Engineer: The target is UPF0102 protein GXX47_01370 from Bacillota bacterium: MAVNCRQRGDLYEEIAAGYLQGLGYEILARQYRTRRGEIDLVARDGDTIVFVEVKGRQAARFGLPQEAVDRRKQRRILHSAQHFLWSRGLFDWLCRFDVVVIYSTRSGGHQIEHIVGAFDAWS

The starting nanobody, numbered sequentially, is: QVQLVESGGGLVQAGGSLRLSCAASGRTFRLVSMGWFRQAPGKERDIVAAIEFDDGSTYYADSVKGRFTISRDNAKNTVYLQMNSLKPEDTAVYYCNALEYDPEQGLMGHSWGQGTQVTVSS

Analyst: All structures and binding outcomes here are computational estimates, and none has been measured.

Engineer: What does S33G+P103A do? The binder's Ser33 in CDR1 hydrogen-bonds to target Gln82, and its Pro103 in CDR3 grazes target Asp120.

Analyst: The mutant is predicted to diminish binding sharply, and no reliable pose emerges. Glycine lacks serine's hydroxyl, which may matter, but either mutation could be responsible.

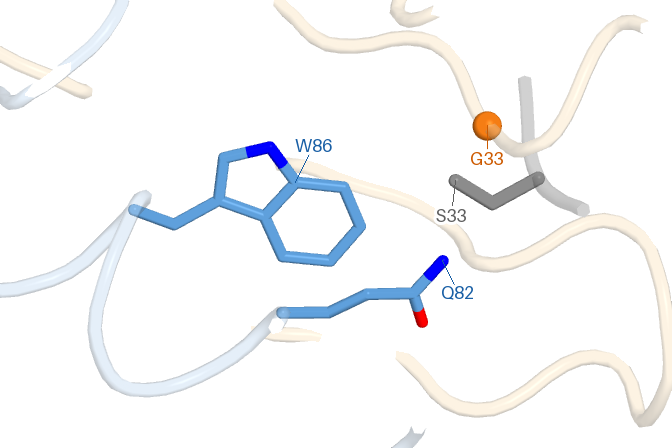
S33G beside target Gln82 and Trp86, with the old side chain gray, the new one orange and target residues blue. Only one of the repeated predictions is pictured each time, with dashes for its possible hydrogen bonds; only those that persist from model to model count as bonds in the text.

Engineer: And S33G+A50R? Besides Ser33, this changes Ala50 in CDR2, which rests against target Trp86.

Analyst: That is computed to be highly unfavorable, again with an uncertain pose. Arginine may not fit alanine's space, though the glycine could also be the cause.

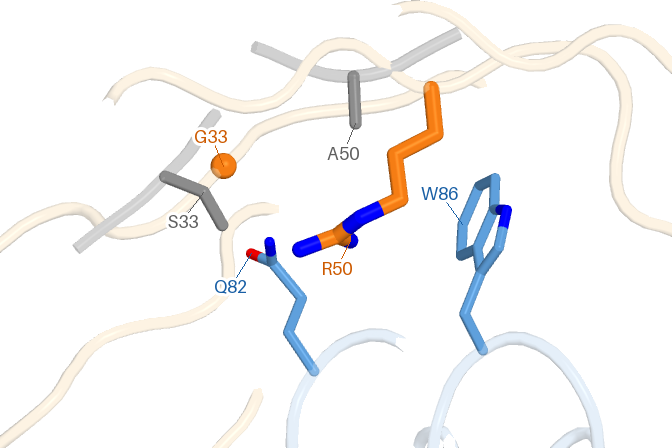
S33G+A50R with target Gln82 and Trp86.

Engineer: In CDR3, Tyr101 hydrogen-bonds to the backbone of target Phe119 and lies against target Trp122. What about Y101V?

Analyst: Predicted binding diminishes greatly, with no dependable placement. Valine is probably too short to replace the ring's packing.

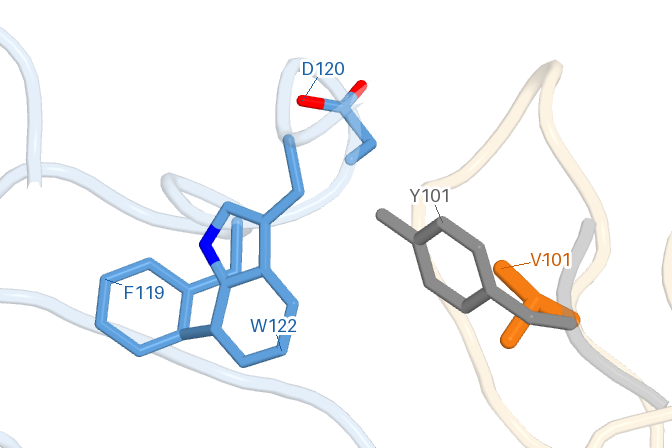
Y101V with target Phe119, Asp120 and Trp122.

Engineer: Leu107, also in CDR3, leans on target Arg96. How does L107I fare?

Analyst: It is computed to be about neutral, so the starting design stays. Isoleucine touches target Leu94 as well as Arg96, and its similar size and hydrophobicity likely make it an even trade.

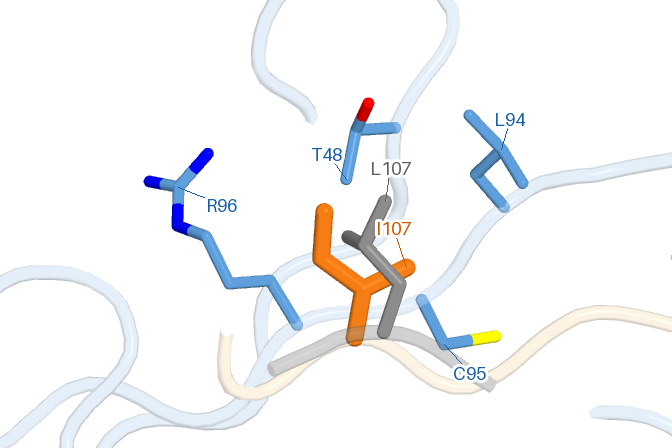
L107I with target Thr48, Leu94, Cys95 and Arg96.

Engineer: Consider Y59N+M108W. Tyr59 in CDR2 contacts target His79, His83 and Trp86, hydrogen-bonding to His79. Met108 in CDR3 sits against target Leu78, Cys95 and Phe97, with a backbone hydrogen bond to Cys95.

Analyst: The pair is computed to be unfavorable. Trp108 keeps those contacts and adds target Phe51, Ala81 and Leu85, but Asn59 only brushes target Arg36. The binder's Val32, Glu52 and Leu99 also lose contacts, so the losses may outweigh the added packing.

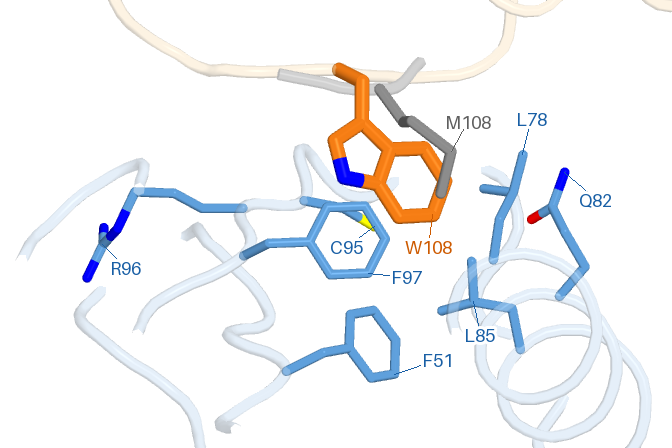
M108W with target Phe51, Leu78, Gln82, Leu85, Cys95, Arg96 and Phe97.

Engineer: What if L107F replaces the leucine beside target Arg96?

Analyst: It is predicted to diminish binding severely, leaving the pose unresolved. Since isoleucine is tolerated, the ring's bulk or shape seems the likely trouble.

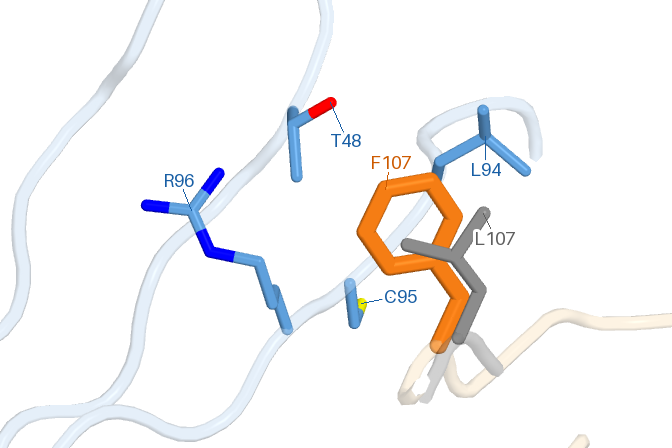
L107F with target Thr48, Leu94, Cys95 and Arg96.

Engineer: In CDR2, Asp55 forms a salt bridge with target Arg36, and Ser57 hydrogen-bonds to it. What happens with D55K+S57R?

Analyst: The combination is computed to be very unfavorable and yields no trustworthy pose. Both new side chains are positive and would plausibly repel that arginine.

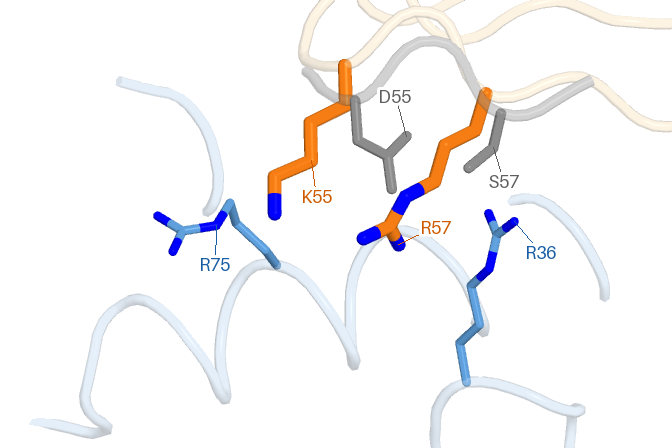
D55K+S57R with target Arg36 and Arg75.

Engineer: How about Y59W, changing the ring that meets target His79, His83 and Trp86?

Analyst: Predicted binding diminishes, and the placement is uncertain. Tryptophan is aromatic too, but its larger ring may fit this helix surface less well.

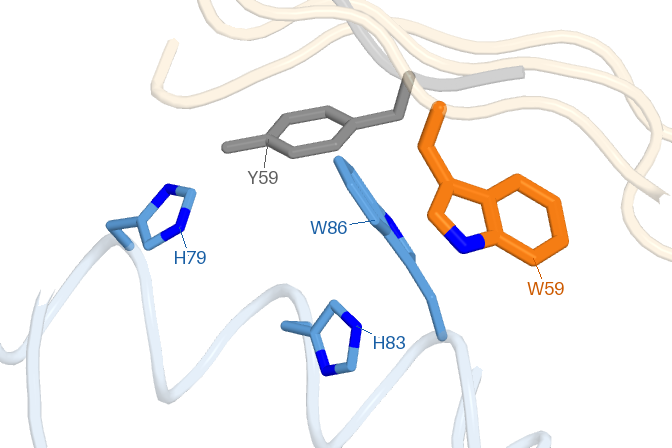
Y59W with target His79, His83 and Trp86.

Engineer: Pro103 hardly reaches target Asp120. What does P103I do?

Analyst: It is computed to make little difference and is not kept. Ile103 settles against Asp120 and the binder's Tyr101 gains packing on target Phe119, while its Tyr59 loses target His79. These changes may cancel.

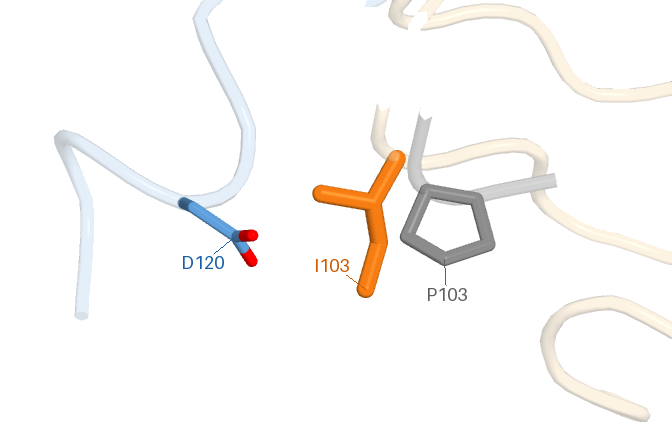
P103I with target Asp120.

Engineer: Take Y59S+L107K, replacing the tyrosine on the target helix and the leucine against target Arg96.

Analyst: This mutant is predicted to diminish binding drastically, with no credible pose. Serine gives up the ring and lysine brings positive charge near arginine, so either could hurt.

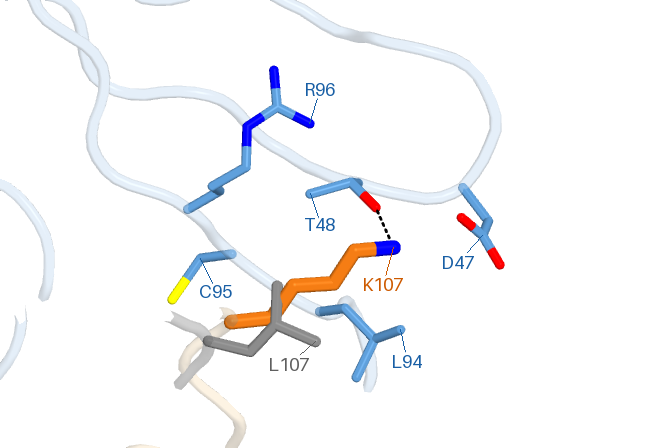
L107K with target Asp47, Thr48, Leu94, Cys95 and Arg96.

Engineer: Y101F removes the hydroxyl from the tyrosine that touches target Phe119 and Trp122. What follows?

Analyst: Predicted binding is essentially unchanged, so Tyr101 stays. Phenylalanine nestles against target Leu78, Phe97 and Phe119, and the binder's Gly106 gains a backbone hydrogen bond to Phe97. Given the valine result, the ring seems more important than the hydroxyl.

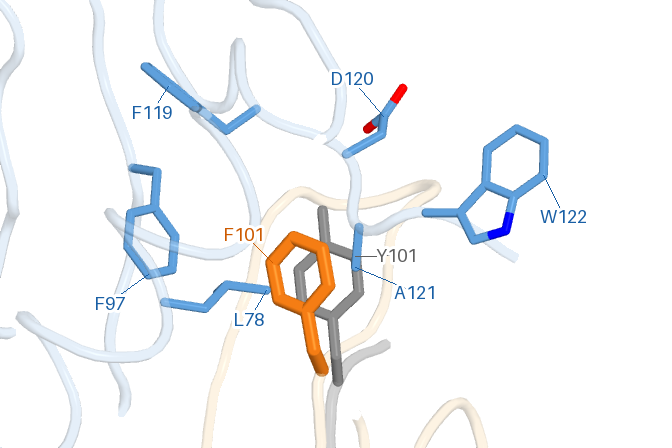
Y101F with target Leu78, Phe97, Phe119, Asp120, Ala121 and Trp122.

Engineer: His110 in CDR3 lies against target Phe91. What about H110W?

Analyst: It is predicted to boost binding and becomes the best design so far. Trp110 covers target Leu85, Phe91 and Asp92, hydrogen-bonding to the backbones of target Phe91 and Trp93. A larger ring with a hydrogen-bond donor apparently suits this loop. Meanwhile, the binder's Tyr59 loses target His79, and its Tyr101 shifts from target Trp122 toward Phe119 and Asp120.

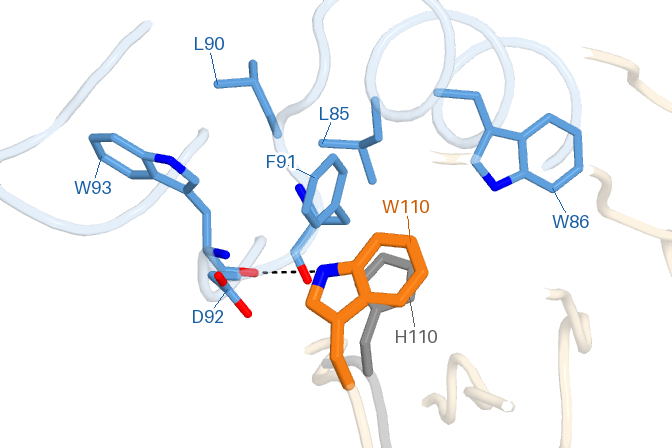
H110W with target Leu85, Trp86, Leu90, Phe91, Asp92 and Trp93.

Engineer: On that design, what does Y59W+Y101H do? Tyr59 now rests on target Trp86, while Tyr101 touches target Phe119 and hydrogen-bonds to the backbone of target Asp120.

Analyst: It is computed to be unfavorable. Trp59 still meets Trp86, but His101 holds no lasting target contact. Histidine may be too small and polar there, although Y59W also fares poorly alone.

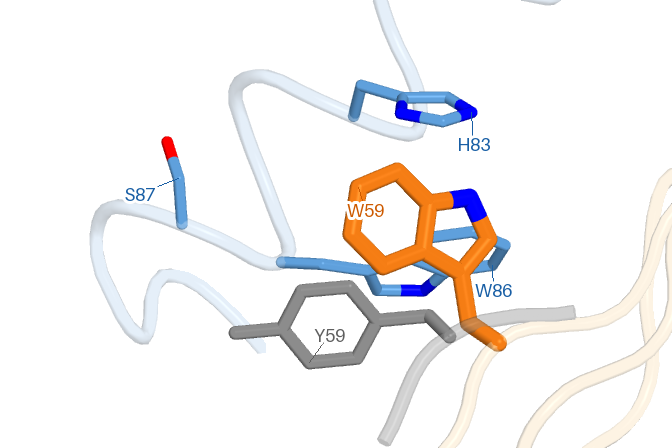
Y59W with target His83, Trp86 and Ser87.

Engineer: And S33N+L107S, at the residues touching target Gln82 and Arg96, respectively?

Analyst: Predicted binding diminishes steeply, and no convincing pose forms. Asparagine may crowd position 33, or serine may offer too little packing at 107.

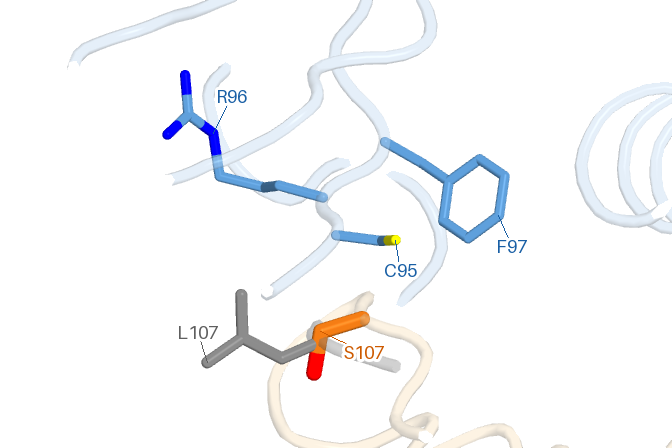
L107S with target Cys95, Arg96 and Phe97.

Engineer: Asp54 in CDR2 makes a salt bridge with target Arg75. Gly106 in CDR3 skims target Cys95, Arg96, Phe97 and Gly117. How does D54I+G106K do?

Analyst: The pair is computed to be favorable and joins H110W in the best design so far. Ile54 packs against Arg75 and target Trp122, and Lys106 against Gly117. The binder's Arg30, Val32 and Tyr101 also gain contact with Trp122, as Tyr101 gives up target Phe119 and its bond to Asp120. Packing around Trp122 may outweigh the lost salt bridge, but neither mutation can be credited alone.

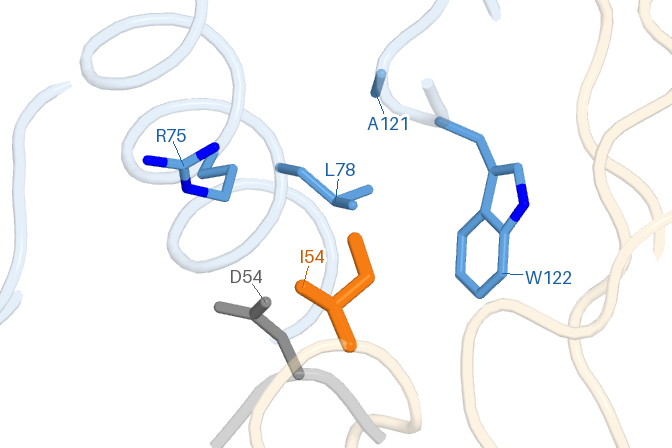
D54I with target Arg75, Leu78, Ala121 and Trp122.

Engineer: What about V32A+S57N? Val32 in CDR1 touches target Leu78, Gln82 and Trp122, and Ser57 hydrogen-bonds to target Arg36.

Analyst: Together they are predicted to boost binding, and both are carried forward. Ala32 retains Leu78 and Trp122, while Asn57 lies against Arg36 and hydrogen-bonds to target His79. The binder's Arg30 gains a salt bridge with target Asp120 and its Ser33 meets target Trp86, though Glu52 loses target Gln82 and Trp110 loses a bond to target Leu90's backbone. Asparagine's reach or alanine's smaller size may improve the fit.

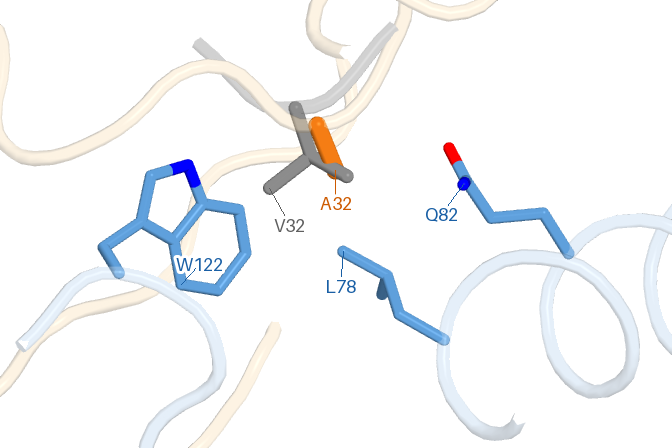
V32A with target Leu78, Gln82 and Trp122.

Engineer: Ser33 now bonds to target Gln82 and touches target Trp86. What does S33R do?

Analyst: It is computed to be strongly unfavorable. The nanobody shifts, and Arg33 only grazes target Arg75, Leu78 and His79. Framework contacts rearrange, and the binder's Arg30 loses its salt bridge. Arginine is probably too long for this spot.

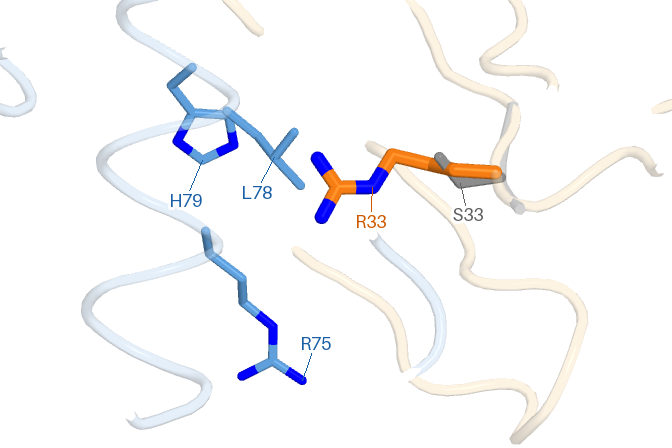
S33R with target Arg75, Leu78 and His79, the old binder laid onto the new pose.

Engineer: And E52S+Y59T? Glu52 in CDR2 hydrogen-bonds to target His79 and touches target Trp86, while Tyr59 lies against target His83 and Trp86.

Analyst: The mutant is predicted to diminish binding greatly. Ser52 bonds to target Gln82 instead, Thr59 keeps only Trp86, and the binder's Ile54 gains target Leu78. The shorter side chains likely cover too little of the helix.

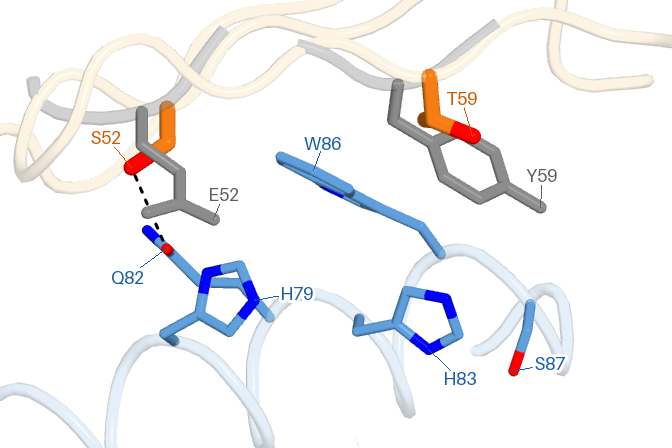
E52S+Y59T with target His79, Gln82, His83, Trp86 and Ser87.

Engineer: Which design comes out best overall?

Analyst: It carries V32A+D54I+S57N+G106K+H110W and is computed to be far more favorable than the start, with a confidently predicted interface. Its sequence is: QVQLVESGGGLVQAGGSLRLSCAASGRTFRLASMGWFRQAPGKERDIVAAIEFIDGNTYYADSVKGRFTISRDNAKNTVYLQMNSLKPEDTAVYYCNALEYDPEQKLMGWSWGQGTQVTVSS

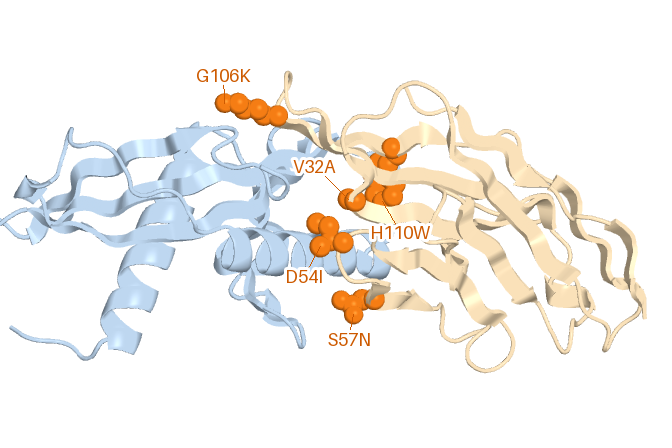
The final complex, with the target pale blue, the binder pale orange and side chains that differ from the start as orange spheres.

Engineer: What does this target want from a binder?

Analyst: The predictions favor tryptophan at binder position 110 against the target's Phe91 loop, alongside framework Phe37, Ile47 and Trp112. Along the target helix from His79 to Trp86, they favor small Ser33 and Ala50, polar Glu52 and Asn57, and aromatic Tyr59. Around target Trp122, they favor packing from Arg30, Ala32, Ile54 and Tyr101, with phenylalanine tolerated at 101. The target's Cys95–Phe97 strand suits leucine or isoleucine at 107 and the backbone pairing of Met108, with Lys106 nearby.

They disfavor arginine at 33, valine at 101, phenylalanine at 107, tryptophan at 59 and paired positive charges facing target Arg36. Every mutant replacing Ser33 or Tyr59 fares worse, though most carry a second mutation. The support for Ala32, Ile54, Asn57 and Lys106 likewise comes only from pairs.